# Side-chain choices in a minibinder against a bacterial MaoC family dehydratase

A lone tryptophan, the only one in the target chain, marked one end of our site on a bacterial MaoC family dehydratase. It lay in a long loop, next to helices that offered a broad hydrophobic surface with charged residues around the rim. All the target–binder structures here were modelled, and every outcome was predicted from those models rather than measured.

The target sequence: MADFYFDDFTKGDSFSSPGMTVTESQIIDFAMRYDPQSFHTNVEAGEKSIFGGLVASGIHTVALTFRLLLMTGMLDNNLGSPGFDEMRWLKPVRPGDTLYATAEVLGTSPSKKHLDRGTVRFRYSARNQHGDEVFSVVGIQILRRRME

The starting minibinder, 94 residues long: GMSPAEKQAYLDQLTAKLMAEFHVWQAKKFAAEQNPGDKKLEKQLRKAYKKLNRAMPKAVRLFLVVVEGNDEALEADLELIAELDAADAASDDD

Co-folded model of the target and the binder:
């Protein structure tokens, strides 16, 4: 029953995902394909790096955050996004971390050009198992309006 | 619709572009932090952030759609993304 349209969002609404544990193999697989820096692919290099261990690519953290948000159903009628703002990578994601995502509605705006949709501003956040925020962003999402 | 191989190739292309923009932004951020008050570096940082901001939603959106295998949602997203890209190109002329 998570069939969210533009009309279902009100400023102050919040959404919380279940948790998802990030494994070493997932970190290495993503990095080998998309971001093959040594501290993302090589445990020994990670330990010698400024991170003190293997860490996920920052882009992998973004993808994990949105995968978690999908599990809430809030994005089911999302048509796209014109952009993100205030992107912050606050803490590394490490093998064995469990991530949780939240979203808060900052505001809504019906489209003046397209009467069948509107935009919703969200603050998205990912936190680890210790409650530490690892990533945050303000996203603008274009959502379909409910049909009569 | 796109075959699974075509969707993966498109995802790889968008992710490579995103990764390139992310690394450029990180380099400009580091340079600006090392040279506070440098107007040229501040302008370069803002420009790099703008490019990263444009690339991020497309790649993230495609990750979500490809993983779920929803071909109709992907086609609709590509059309909307093209419309948004055209609007962004027009605004870049200012």

The binder met this site with three helices. Helix 1 ran from target R33 and Y34, past I59, to that tryptophan, W89. Helix 2 covered the target's hydrophobic centre, including F66, F84 and M87, while helix 3 made lighter contact near target L79. Each mutant was compared with the parent, meaning the best design up to that point.

1. R61S, in binder helix 2, outperformed the starting design in silico. The arginine had only grazed target N78, and the serine found no lasting partner in this model. Packing changed nearby, however: binder F22 gained target G58, binder V60 gained target F84, and binder V67 gained target L70, while binder M56 and L80 let go of target I59 and L79, respectively. Removing a long, underused side chain may have let the helix settle differently. This mutant became the parent.

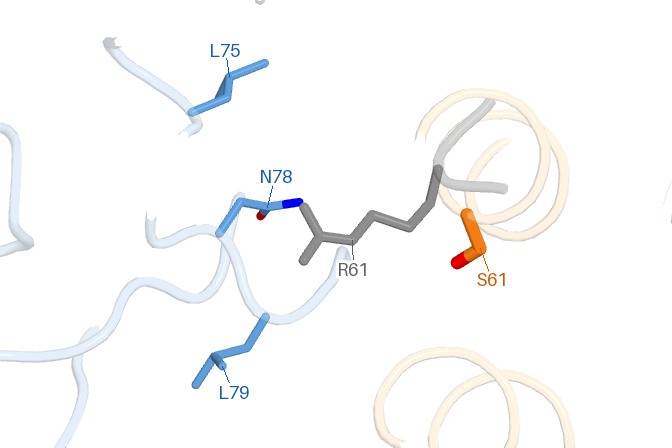
Binder R61S near target L75, N78 and L79, with the old side chain in gray, the new one in orange and target residues in blue. The close-ups each come from a single predicted structure, whose polar contacts are dashed; the description keeps to bonds found in a majority of the models.

2. M19V, in helix 1, was expected to help, and it was carried forward. Valine touched the same target residues as methionine had, Y34, D35 and I59, and binder T15 picked up a contact with target F30. A compact side chain with less flexibility to lose may have covered this patch at lower cost.

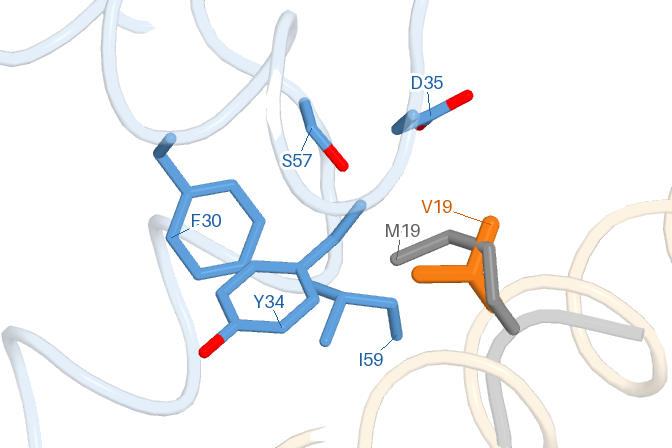
Binder M19V among target F30, Y34, D35, S57 and I59.

3. P57Y, in helix 2, came out about level with the parent and was not kept. Proline had rested against S81, G83 and F84 of the target loop, and tyrosine exchanged the G83 contact for one with target P82. The loop apparently had room for a large ring but offered little in return.

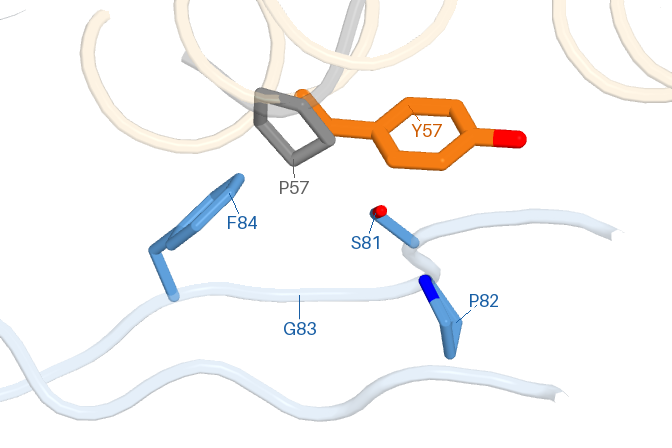
Binder P57Y beside target S81, P82, G83 and F84.

4. D12L/M56L underperformed badly in silico, so the parent stayed. Binder D12, in helix 1, had hydrogen-bonded to target Y34, and binder M56, in helix 2, had nestled among target V62, F84, M87 and W89. The mutant could not be placed reliably on the target, which left no new contacts to interpret. Leucine lacks both aspartate's hydrogen-bonding side chain and methionine's slender reach, so either mutation could have been responsible.

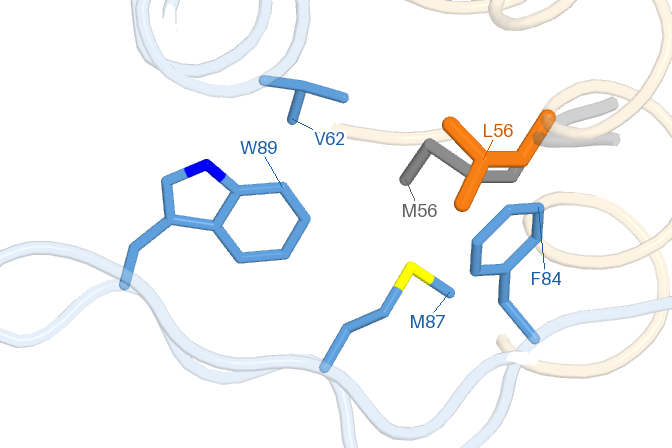
Binder M56L with target V62, F84, M87 and W89.

5. With E68S, at the end of helix 2, the binder outperformed its parent in silico and replaced it. Glutamate had leaned on target L70, whereas serine held no consistent contact in this model. No new interaction accounted for the gain, although taking a charge away from a hydrophobic leucine may have lowered the cost of shedding water there.

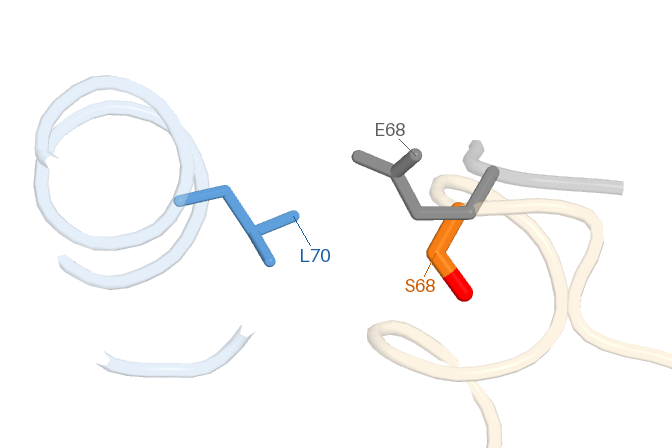
Binder E68S next to target L70.

6. V67D, in helix 2, was expected to hurt and was set aside. The binder's valine had lain against target R67 and L70. Aspartate formed a salt bridge with that arginine but gave up the leucine. Target S81 also lost its packing with binder L80 and a backbone hydrogen bond that binder S61 had made in the parent. An ion pair at the rim seemed a poor trade for these contacts.

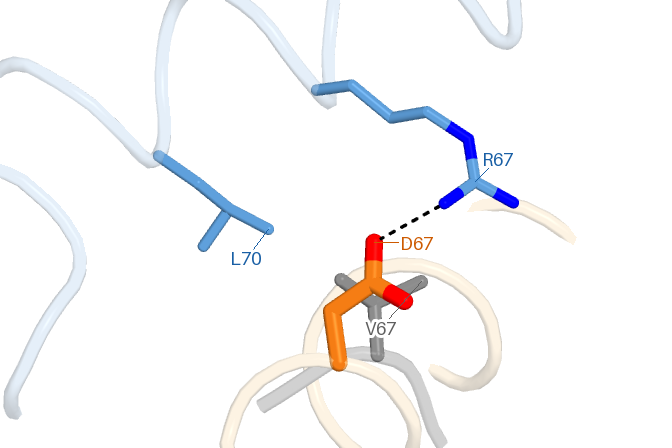
Binder V67D facing target R67 and L70.

7. V60F, in the middle of helix 2, underperformed in silico and was dropped. Valine had fitted against target F66 and F84. Phenylalanine kept both and reached target Q141, but binder V67 lost touch with target R67. Even among aromatic neighbours, the larger ring may have propped the helix away from the surface.

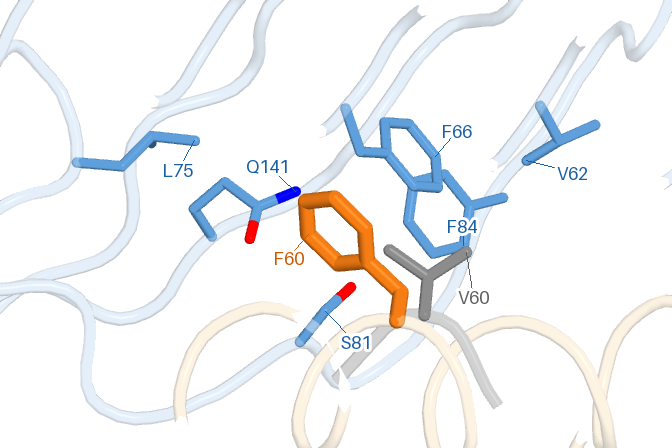
Binder V60F with target V62, F66, L75, S81, F84 and Q141.

8. N53L, also in helix 2, was expected to hurt, and the parent stood. Asparagine had hydrogen-bonded to the backbone of target F84 and touched target M87. Leucine lay against target D85 and M87 without that bond, and binder M56 slipped off target W89. The target loop's backbone probably needed a polar partner here, which a hydrocarbon side chain could not supply.

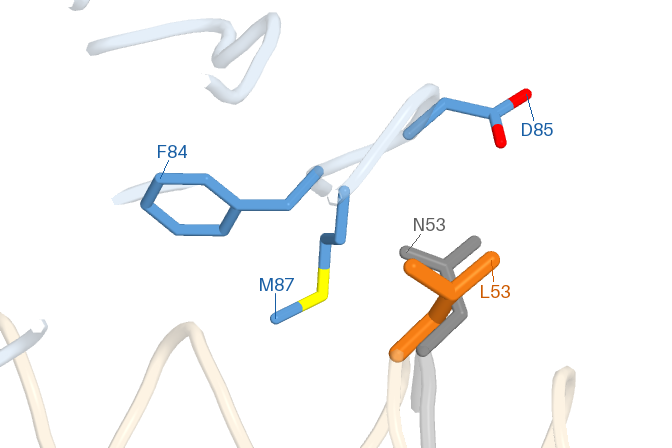
Binder N53L alongside target F84, D85 and M87.

9. D12M, in helix 1, underperformed by a wide margin in silico and was discarded. Methionine still touched target Y34, but aspartate's hydrogen bond to it was gone, as was the contact between binder L80 and target S81. This single mutation suggested that packing could not replace the carboxylate, a group well suited to a tyrosine hydroxyl and to the neighbouring target R33. Losing D12 might therefore have been enough to explain mutant 4.

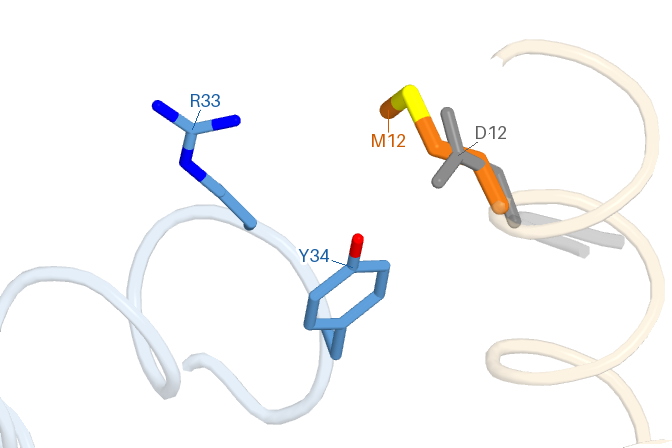
Binder D12M beside target R33 and Y34.

10. D12Y/F63I was expected to hurt severely and went no further. In helix 1, tyrosine lay against target R33 and Y34 without aspartate's hydrogen bond. In helix 2, isoleucine touched target A63, where phenylalanine had reached target F66 and R67. The whole binder shifted, and its S61, L64 and V67 parted from target S81, L75 and L70, respectively. The loss of D12 was a likely contributor, but the share due to F63I could not be separated.

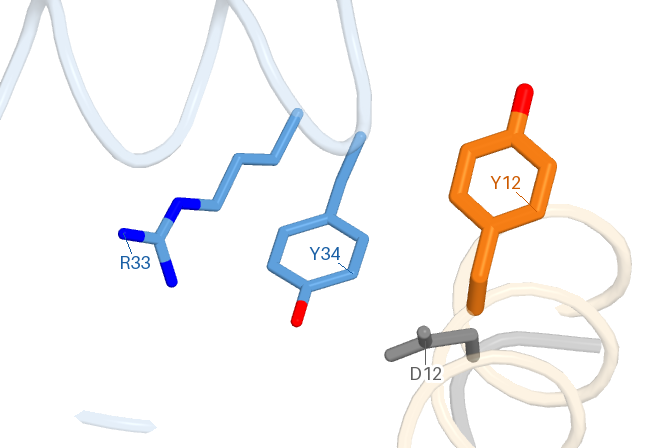
Binder D12Y with target R33 and Y34.

11. Y49I/P57Y, both in helix 2, underperformed in silico, leaving the parent in place. Binder Y49 had hydrogen-bonded to the backbone of target E86 and rested on target M87, while isoleucine made no stable contact. The new tyrosine at 57 touched target S81 and P82 but lacked proline's contacts with target G83 and F84, and binder L80 left target S81. Because P57Y alone had been neutral in an earlier parent, suspicion fell on Y49I in this background, or on the combination.

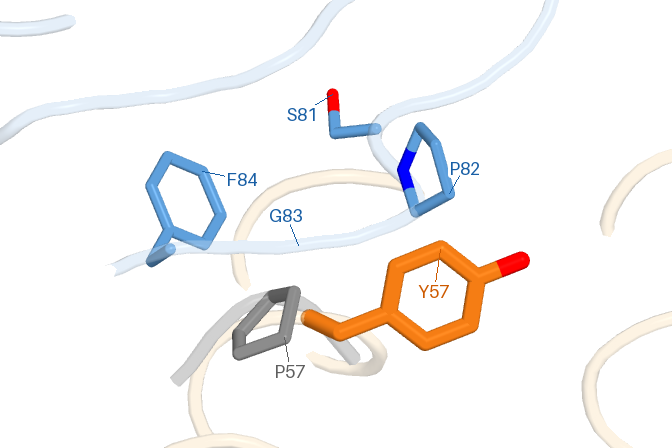
Binder P57Y and the target loop from S81 to F84.

12. The pair D12V/V60I strongly underperformed in silico and was not retained. Valine at 12 lost aspartate's hold on target Y34 altogether. Isoleucine at 60 kept target F66 and F84 and added target V62. Elsewhere, binder V19 came away from target Y34, and binder P57 and S61 from target S81. The result matched the other replacements of D12, so it said little about V60I itself.

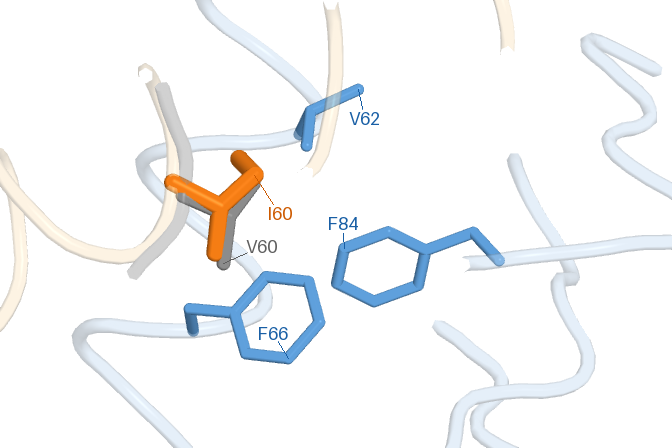
Binder V60I among target V62, F66 and F84.

13. F22V/A73M was expected to hurt, and neither mutation was kept. In helix 1, phenylalanine had spanned target G58, I59 and W89, and the shorter valine no longer reached G58. In helix 3, alanine had skimmed target N78 and L79, and methionine settled against N78. Thinner cover beside the target's tryptophan was a plausible cause, though neither mutation was tried alone.

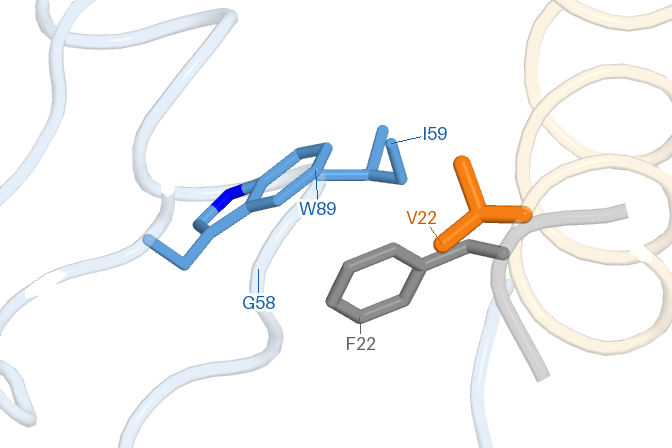
Binder F22V near target G58, I59 and W89.

14. M56I/A76K was expected to hurt a great deal and was also left behind. Isoleucine at 56 retained target F84, M87 and W89 but fell short of target V62, which methionine had reached. In helix 3, an alanine that had only brushed target L79 became a lysine close to the positive charge of target R144. Binder V67 and L80 also lost target R67 and S81, respectively. Poorer filling of the centre, charge repulsion or both could have done the damage.

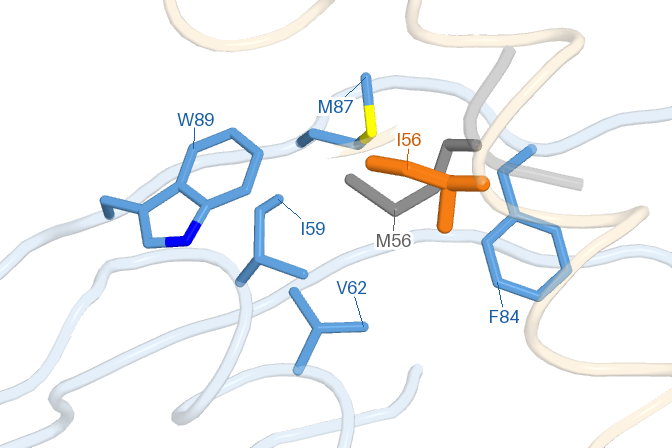
Binder M56I with target I59, V62, F84, M87 and W89.

15. N53R/D77V outperformed the parent by a wide margin in silico, and both mutations were carried forward. Arginine at 53 preserved asparagine's hydrogen bond to the backbone of target F84 and its contact with target M87, then added packing and a salt bridge with target D85. In helix 3, valine at 77 stayed on the fringe of target L79 and G80, as aspartate had. Binder P57 moved from target S81 to P82, and binder L80 also left S81. The contacts pointed toward the arginine, but without separate mutants the gain belonged to the pair.

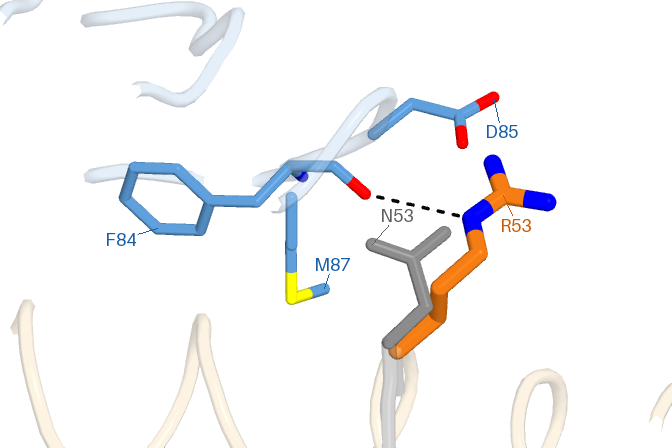
Binder N53R alongside target F84, D85 and M87.

16. Y49D/P57A was expected neither to help nor to hurt, so the parent remained. In this parent, binder Y49 had hydrogen-bonded to target D85 and the E86 backbone and lain against M87, whereas aspartate scarcely reached M87. Alanine at 57 kept target P82 and F84 but lost G83. Binder R53 traded its hydrogen bond to target F84 for packing, and binder F63 gained target R67, while binder H23 and M56 lost target Q37 and V62, respectively. The contacts did not explain why these losses cost so little.

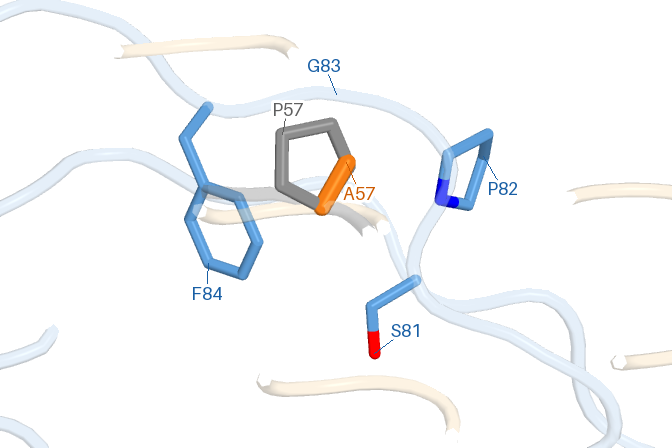
Binder P57A beside target S81, P82, G83 and F84.

17. E72K, in helix 3, roughly matched the parent in silico and was not adopted. Glutamate and lysine each made only glancing contact with target R144. This position was probably too loosely engaged for a charge reversal to matter.

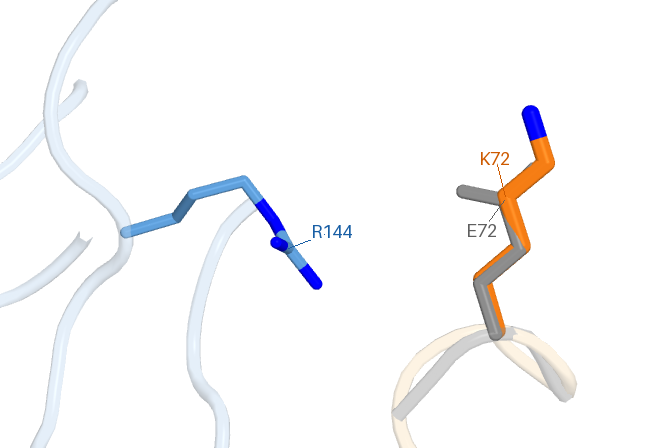
Binder E72K near target R144.

18. Y49E made no appreciable difference in silico, and the parent was retained. Glutamate kept none of tyrosine's contacts with target D85, E86 and M87. Binder R53 also lost its backbone hydrogen bond to target F84 and its packing against target D85 and M87, though not its salt bridge. That ion pair may have made Y49 more dispensable than it had seemed in mutant 11, but the contacts alone did not settle the question.

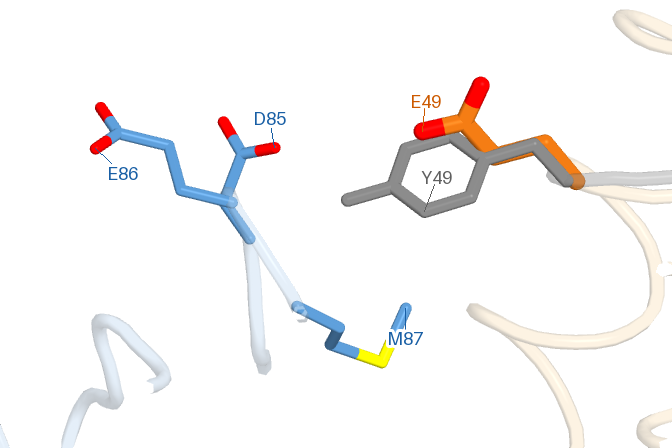
Binder Y49E with target D85, E86 and M87.

The best design overall was mutant 15, which carried M19V/N53R/R61S/E68S/D77V. It far outperformed the starting design in silico, and its interface was predicted with confidence.

Its sequence: GMSPAEKQAYLDQLTAKLVAEFHVWQAKKFAAEQNPGDKKLEKQLRKAYKKLRRAMPKAVSLFLVVVSGNDEALEAVLELIAELDAADAASDDD

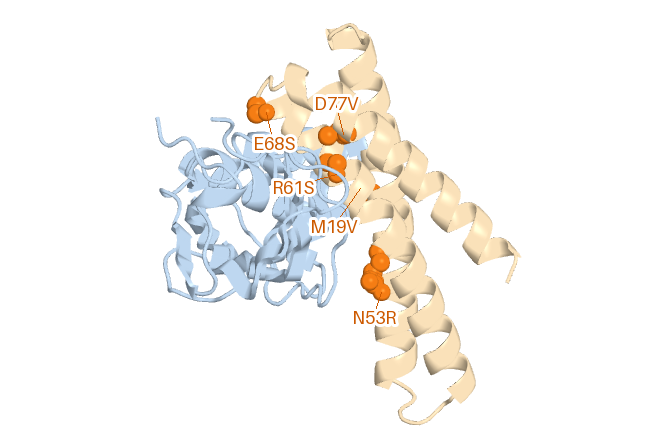
The final complex, with the target in pale blue, the binder in pale orange and side chains that differ from the start as orange spheres.

So what did this target want from a binder? On helix 1, the predictions most clearly favored aspartate at 12, which in the final model hydrogen-bonded to target Y34 and formed a salt bridge with target R33. Every mutant that replaced it fared far worse. They also favored a compact valine at 19. The hydrophobic centre was carried by binder F22 and M56 around target W89, and by binder V60, F63, L64 and V67 across target F66 and L70. Single mutants supported valine at 60 and 67, while the case for aromatic rings at 22 and 63 and methionine at 56 rested on contacts and paired mutations.

Along the target loop, the predictions favored a hydrogen-bond donor at binder position 53, best of all an arginine that could also pair with target D85, in the company of valine at 77. Small serines suited binder positions 61 and 68. Positions 57 and 72 tolerated the changes tried, apart from P57Y combined with Y49I, and 49 accepted acidic residues once N53R/D77V was present. The changes to avoid for predicted binding were removing the carboxylate at 12, putting a purely hydrophobic residue at 53, crowding 60 with a ring, replacing valine at 67 with an acid and, less certainly, placing a positive charge at 76 beside target R144.